# A nanobody against a Phd/YefM antitoxin

The starting design is a nanobody (VHH) that lies mainly along a helical stretch of its target, a type II toxin-antitoxin system Phd/YefM family antitoxin from Actinomycetes.

Target sequence: METIPISEAKDRLSELADRAAREHDRFTLTRNGRPHAVIVSVAEWESLQETLELLADLAGRRPPRHAVM

Starting binder: QVQLQESGGGLVQPGGSLRLSCAASGRTSGIDAYSWFRQAPGKEREFVAVALTILDPTFYADSVQGRFTVSRDDAKNTVYLQMNSLKPEDTAVYYCAIIQRGGSGLLSAYWGQGTQVTVSA

Backbone model:
Amino acid sequence: METIPISEAKDRLSELADRAAREHDRFTLTRNGRPHAVIVSVAEWESLQETLELLADLAGRRPPRHAVM
Amino acid sequence: QVQLQESGGGLVQPGGSLRLSCAASGRTSGIDAYSWFRQAPGKEREFVAVALTILDPTFYADSVQGRFTVSRDDAKNTVYLQMNSLKPEDTAVYYCAIIQRGGSGLLSAYWGQGTQVTVSA
């Protein structure tokens, strides 16, 4: 994950968003050297939600899924 | 397709430590999560810990928070579970699982065979 000051990210927002979408790059934006926000693509954010749902299923909330079809 | 090999289980006294390892091999492209579950005799399988590969967060069951640490080595496709301050209640078969997309594009879990951890005086 690449770390970028938030002031620099403002000037590069379109580039960072395009890299996130095309290359699945992820960026941590810092303010005063501290982590403040994250840029991630919509596709990766949706995959994260799906992964969390599967983990909840495996934790005994419903029958576990088997290997892929 | 995907093979998981667990190691590091055993018998340990209360207060002791163990380090579990789980190496994934075969078609392991784009692993989304490395996770640990456990199952004690007569109980349902329960979540222990997970390391997500998106944004790199880790999460733990309340019962192990502060005592267990999950970590991974992406170069070896390996996940670890460092278990400290072990209690008899931690006695279980520990399973590793990875979550990744299969050939159909669906996320699936792939499981190891399990490794026994026994904590007794």

Numbering is sequential along each chain and follows no antibody scheme. All structures and binding effects here are computed predictions, not measurements.

The binder's CDR2 reaches target Met1, Arg26, Val38, Ser47, Leu48 and Leu55. Its CDR3 covers target Glu50, Thr51, Leu54 and Leu55, and joins the framework's Phe37 and Trp111 around target Leu58. Each round edits the working design, the best binder so far.

## The CDR loops along the helix

Round 1. Binder Leu52 grazes the helix, Leu55 rests on target Met1 and Val38, and Ala109 meets target Leu58. Do leucine 52 to phenylalanine, leucine 55 to tyrosine and alanine 109 to leucine make a stronger binder?

Prediction: No, much weaker. No reliable pose emerges. Three larger side chains may overcrowd the interface.

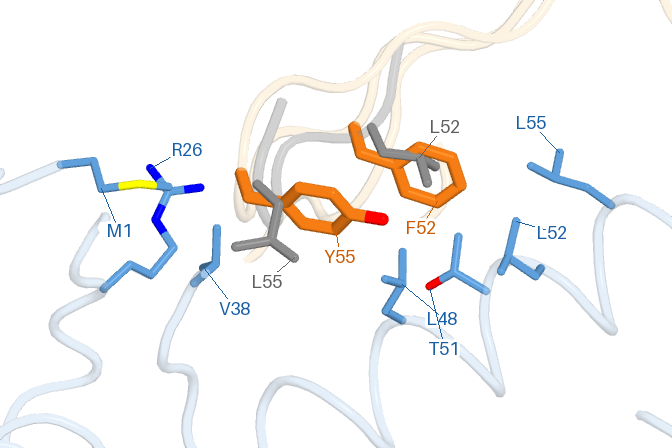
Binder leucine 52 to phenylalanine and leucine 55 to tyrosine near target Val38, Leu48 and Leu52, with old side chains gray, new ones orange and target residues blue. Here and below, any dashes link polar atoms that lie close in one sampled model; some don't hold up in repeat predictions, and the text doesn't count them.

Round 2. Binder Ile54 contacts target Arg26, Ser47 and Leu48, Leu107 covers target Glu50 and Thr51, and Ser108 is marginal. Will isoleucine 54 to glutamine, leucine 107 to threonine and serine 108 to tryptophan improve, impair or maintain binding?

Prediction: They likely impair it severely. The binder finds no convincing placement, perhaps because two hydrophobic contacts turn polar.

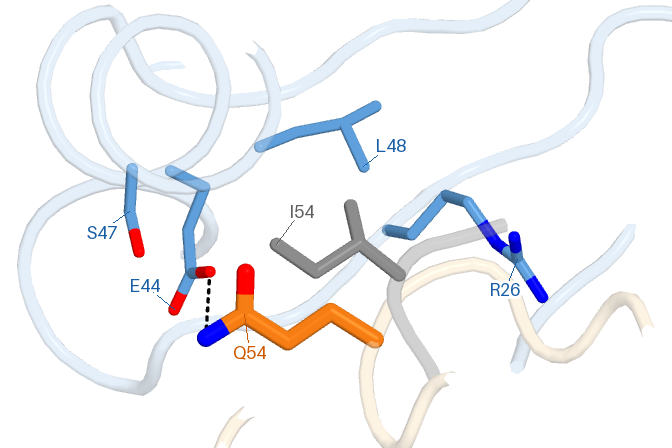
Binder isoleucine 54 to glutamine near target Arg26, Ser47 and Leu48.

Round 3. Binder Asp32 brushes target Ser47 and Thr51, while Pro57 has no steady partner. Do aspartate 32 to leucine and proline 57 to methionine make it bind better?

Prediction: Yes, binding goes up, and both edits carry forward. Leu32 only grazes target Thr51, and Met57 target Leu48. Such light contacts explain little, though removing a charge beside the helix may help.

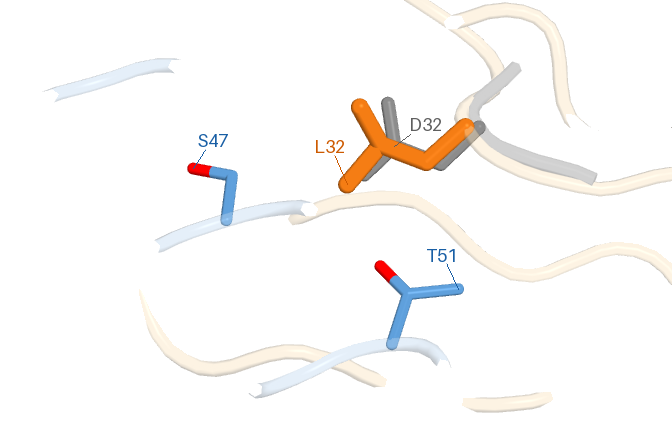
Binder aspartate 32 to leucine beside target Ser47 and Thr51.

Round 4. Binder Thr53 makes a backbone hydrogen bond with target Arg26. Binder Arg101 hydrogen-bonds to target Ser47 and salt-bridges Glu50, while Tyr110 has no stable contact. Are threonine 53 to tyrosine, arginine 101 to asparagine and tyrosine 110 to phenylalanine beneficial?

Prediction: No, they are detrimental. Tyr53 merely brushes target Arg26, and neither Asn101 nor Phe110 holds a contact. Short, neutral asparagine cannot replace a salt bridge, a plausible part of the loss.

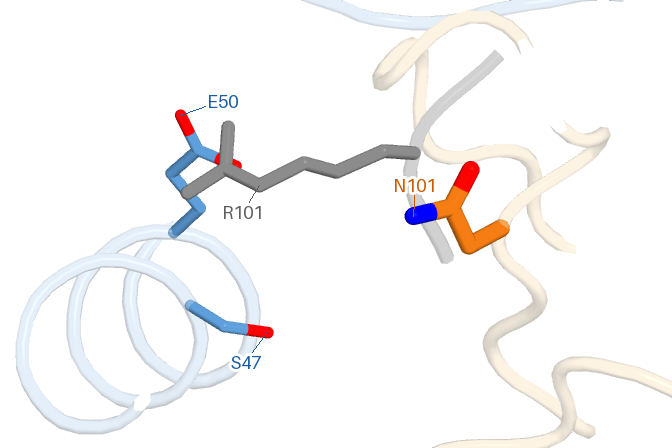
Binder arginine 101 to asparagine near target Ser47 and Glu50.

Round 5. Binder Leu32 skims target Thr51, and Ala109 sits against target Leu58. Is the variant with leucine 32 to valine and alanine 109 to glycine stronger?

Prediction: No, weaker. Val32 packs against target Thr51, but Gly109 leaves target Leu58, which binder Ile99 now touches. Losing alanine's methyl group may cost packing and loosen the loop.

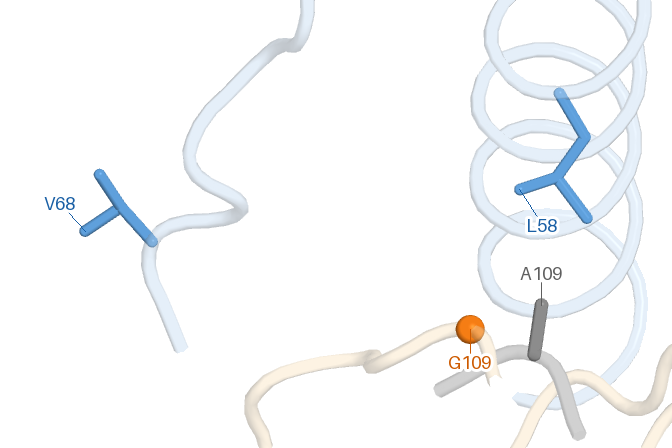
Binder alanine 109 to glycine near target Leu58.

Round 6. Binder Val50 touches target Leu55, Leu107 covers target Glu50 and Thr51, and Ser108 grazes target Leu54. How do valine 50 to aspartate, leucine 107 to phenylalanine and serine 108 to aspartate affect binding?

Prediction: They likely impair it. The pose shifts, Phe107 trades target Thr51 for Leu54, and binder Arg101 loses its salt bridge. Asp50 stays against target Leu55, probably a poor setting for a charge.

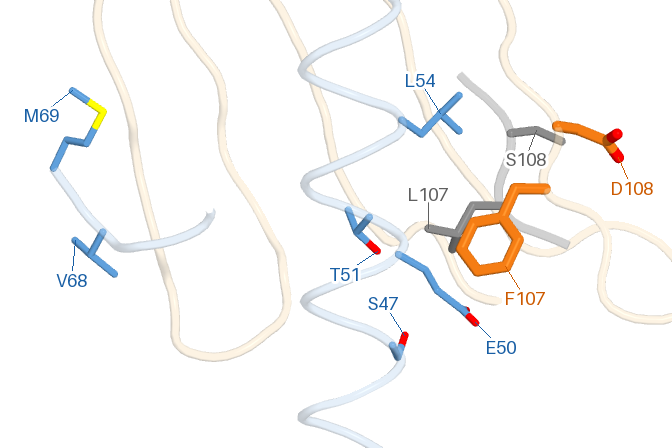
Binder leucine 107 to phenylalanine and serine 108 to aspartate near target Glu50, Thr51 and Leu54.

## Around target Arg26 and Glu50

Round 7. Binder Ile54 lies on target Ser47 and Leu48, with Leu107 and Ser108 placed as before. Do isoleucine 54 to tyrosine, leucine 107 to asparagine and serine 108 to tyrosine improve binding?

Prediction: No, it binds far worse. No dependable pose is found. Added bulk and the loss of leucine's nonpolar surface could both contribute.

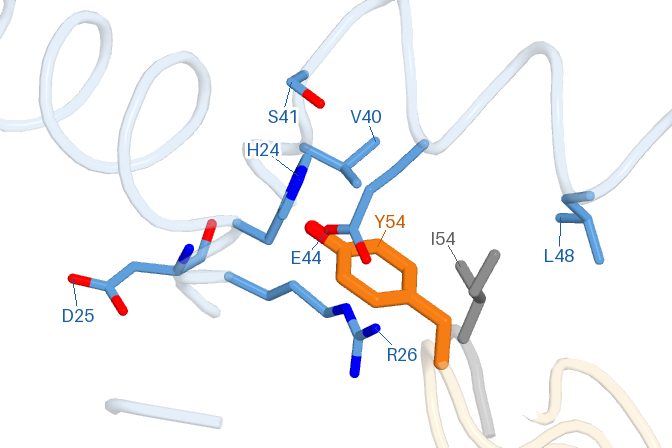
Binder isoleucine 54 to tyrosine, laid onto the earlier design's pose, near target Arg26, Glu44 and Leu48.

Round 8. Binder Thr53 and Ile54 adjoin target Arg26 and Leu48, respectively, and Ile99 spans target Thr51, Leu54 and Leu55. Can threonine 53 to glutamate, isoleucine 54 to leucine and isoleucine 99 to valine be considered beneficial?

Prediction: Yes, and all three join the working design. Glu53 forms a salt bridge with target Arg26, binder Leu54 packs against target Arg26 and Leu48, and Val99 keeps the same partners. The binder's framework Glu44 and Arg45 also engage target Gly60. The new charge pair is an appealing explanation, but no edit is isolated.

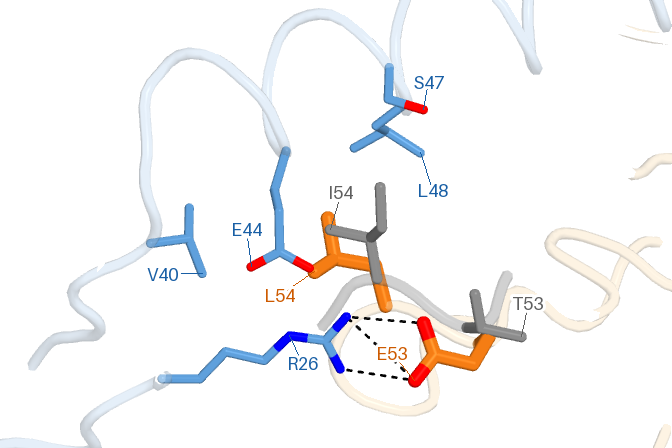
Binder threonine 53 to glutamate and isoleucine 54 to leucine beside target Arg26 and Leu48.

Round 9. Binder Leu54 contacts target Arg26 and Leu48, Leu107 covers target Glu50, Thr51 and Leu54, and Ser108 remains peripheral. Do leucine 54 to lysine, leucine 107 to aspartate and serine 108 to methionine give a stronger binder?

Prediction: No, far weaker, with no trustworthy pose. Repulsion is plausible, since lysine would approach target Arg26 and aspartate target Glu50.

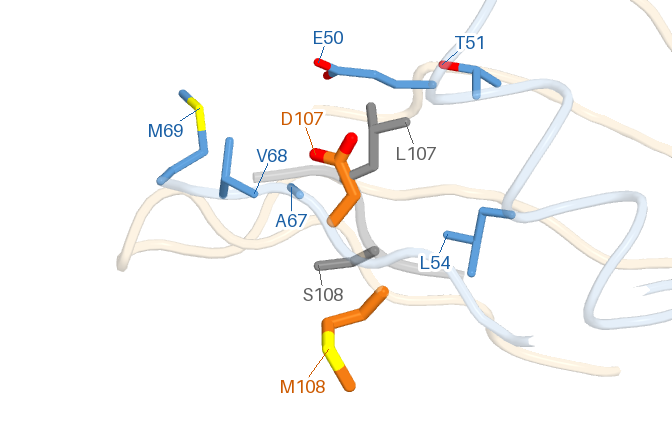
Binder leucine 107 to aspartate and serine 108 to methionine near target Glu50, Leu54 and Val68.

## CDR1 and neighboring contacts

Round 10. Binder Leu32 grazes target Ser47 and Thr51, Leu52 meets target Leu48 and Leu52, and Phe59 has no regular partner. Will leucine 32 to asparagine, leucine 52 to methionine and phenylalanine 59 to tyrosine raise, lower or maintain binding?

Prediction: They likely maintain it, so the working design stands. Asn32 hydrogen-bonds to target Ser47 and Thr51, Met52 contacts target Leu48 and Thr51, and Tyr59 reaches target Leu52. The new hydrogen bonds may only replace bonds to water.

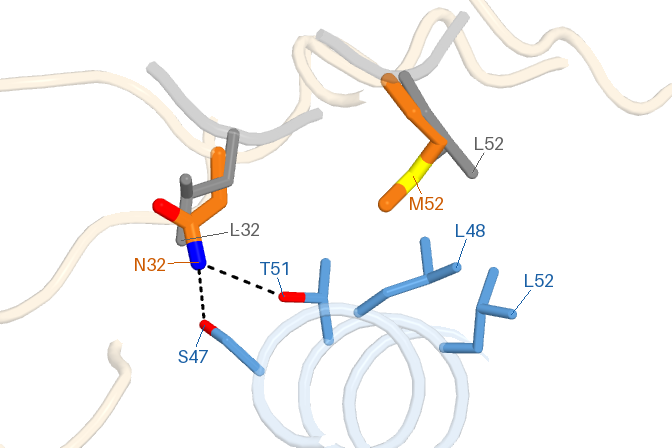
Binder leucine 52 to methionine and leucine 32 to asparagine near target Ser47, Leu48 and Thr51.

Round 11. From the same starting contacts, do leucine 32 to asparagine and phenylalanine 59 to tyrosine alone improve binding?

Prediction: No, it stays about the same. Asn32 makes both hydrogen bonds, but Tyr59 has no lasting contact. Comparison with round 10 suggests Met52 matters little in this setting.

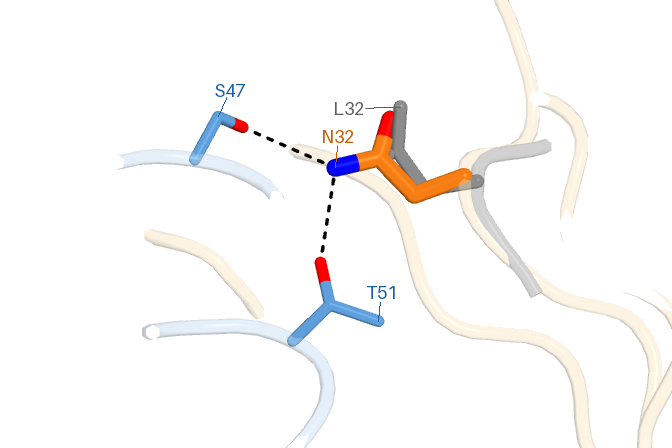
Binder leucine 32 to asparagine beside target Ser47 and Thr51.

Round 12. Binder Ser35 brushes target Leu55, and Leu107 covers target Glu50, Thr51 and Leu54. Are serine 35 to asparagine and leucine 107 to methionine beneficial?

Prediction: No, they are highly detrimental. Asn35 presses on target Leu55, Met107 loses target Leu54, and the framework lets go of target Leu55 and Gly60. A larger polar group against leucine may unseat the helix, though either edit could be responsible.

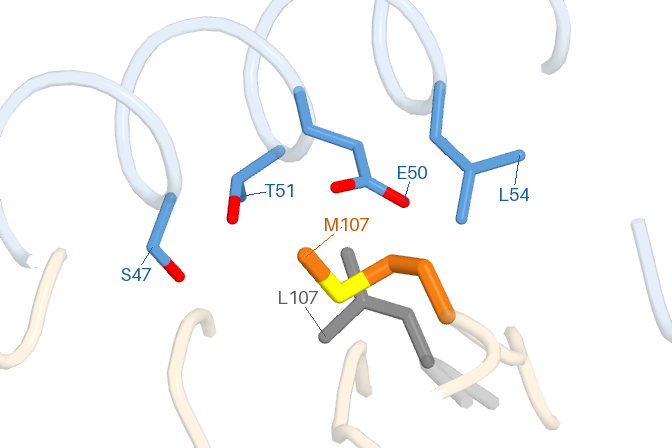
Binder leucine 107 to methionine near target Glu50, Thr51 and Leu54.

Round 13. Binder Ser29 and Phe59 lack steady contacts, and Leu32 skims target Ser47 and Thr51. Do serine 29 to aspartate, leucine 32 to asparagine and phenylalanine 59 to tyrosine strengthen binding?

Prediction: No, it is equivalent. Asn32 repeats its hydrogen bonds. Asp29 finds no partner, which probably explains the resemblance to round 11.

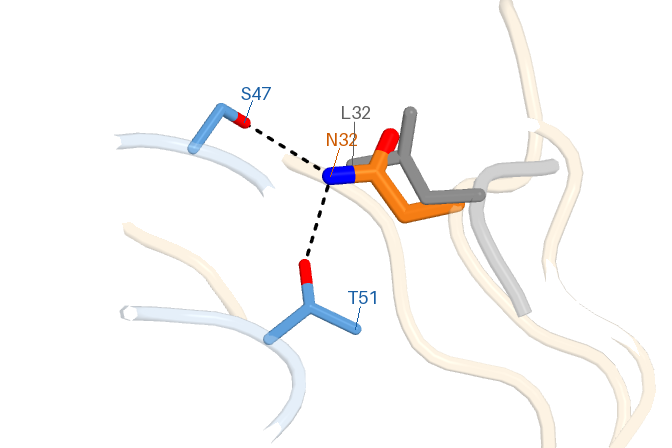
Binder leucine 32 to asparagine near target Ser47 and Thr51.

## The helix's leucine face

Round 14. Binder Ser35 grazes target Leu55, Leu52 rests on target Leu48 and Leu52, and Tyr110 has no steady contact. How do serine 35 to valine, leucine 52 to serine and tyrosine 110 to phenylalanine affect binding?

Prediction: They likely impair it greatly. No credible pose remains. Serine may leave the target's leucines uncovered, while valine may crowd position 35.

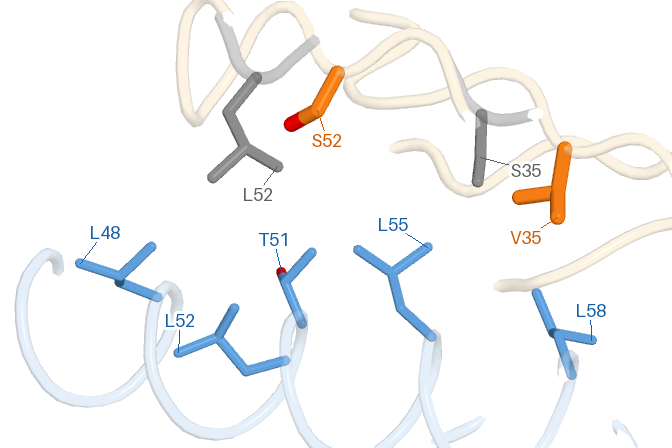
Binder leucine 52 to serine and serine 35 to valine near target Leu48, Leu52 and Leu55.

Round 15. Binder Val50 contacts target Leu55, Leu52 meets target Leu48 and Leu52, and Phe59 remains unengaged. Do valine 50 to alanine, leucine 52 to methionine and phenylalanine 59 to tyrosine make it bind better?

Prediction: Yes, binding rises, and all three are kept. Ala50 eases off target Leu55, Met52 spans target Leu48, Thr51 and Leu52, and Tyr59 packs against target Leu52. The latter two edits brought no gain alongside Asn32 in round 10, so the smaller Ala50 may help them settle.

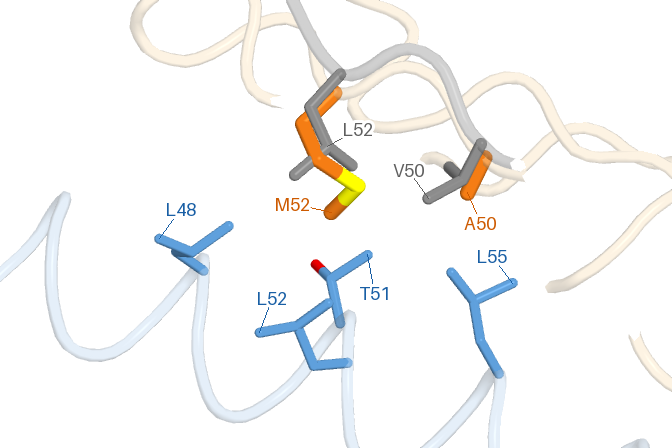
Binder leucine 52 to methionine and valine 50 to alanine near target Leu48, Thr51, Leu52 and Leu55.

Round 16. Binder Leu55 contacts target Val38 and Val40, Val99 meets target Thr51 and Leu54, and Tyr110 now lies on target Ala67 and Val68. Are leucine 55 to isoleucine, valine 99 to leucine and tyrosine 110 to serine beneficial?

Prediction: No, they are detrimental. Ile55 swaps target Val40 for Met1, Leu99 adds target Leu55, and Ser110 loses both partners. Giving up the ring's contact with the target's tail may outweigh the added packing.

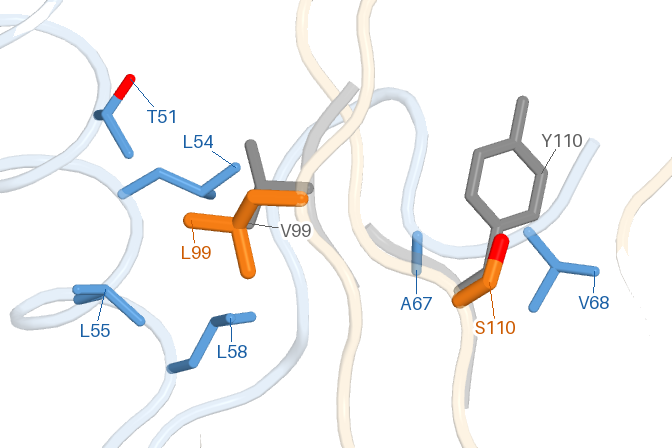
Binder valine 99 to leucine and tyrosine 110 to serine near target Leu54, Leu55, Ala67 and Val68.

## The whole interface

The best design overall comes from round 15 and includes the edits of rounds 3 and 8. It is predicted to bind far better than the start, with moderate confidence in its interface.

Final binder: QVQLQESGGGLVQPGGSLRLSCAASGRTSGILAYSWFRQAPGKEREFVAAAMELLDMTYYADSVQGRFTVSRDDAKNTVYLQMNSLKPEDTAVYYCAIVQRGGSGLLSAYWGQGTQVTVSA

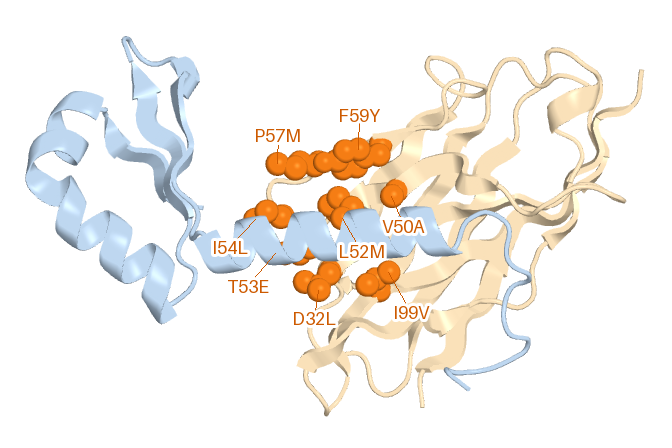
The final complex, with the target pale blue, the binder pale orange and side chains that differ from the start as orange spheres.

The predictions favor a fitted hydrophobic cover for target Leu48, Thr51, Leu52, Leu54, Leu55 and Leu58. The binder supplies it through aliphatic Met52, Leu54, Val99 and Leu107, small Ala50 and Ala109, and aromatic Phe37, Tyr59 and Trp111. Binder Leu55 covers target Val38 and Val40.

They also favor opposite charges alongside that cover: binder Glu53 for target Arg26, and binder Arg101 for target Glu50. Toward the target's tail, binder Arg45 hydrogen-bonds to the backbone, and Tyr110 lies on target Ala67 and Val68.

Because edits come in groups, the cautions are tentative. The models disfavor replacing binder Leu107, enlarging Ser35, putting aspartate at position 50, serine or phenylalanine at 52, and polar or aromatic side chains at 54. Extra hydrogen bonds from binder position 32 bring no predicted gain.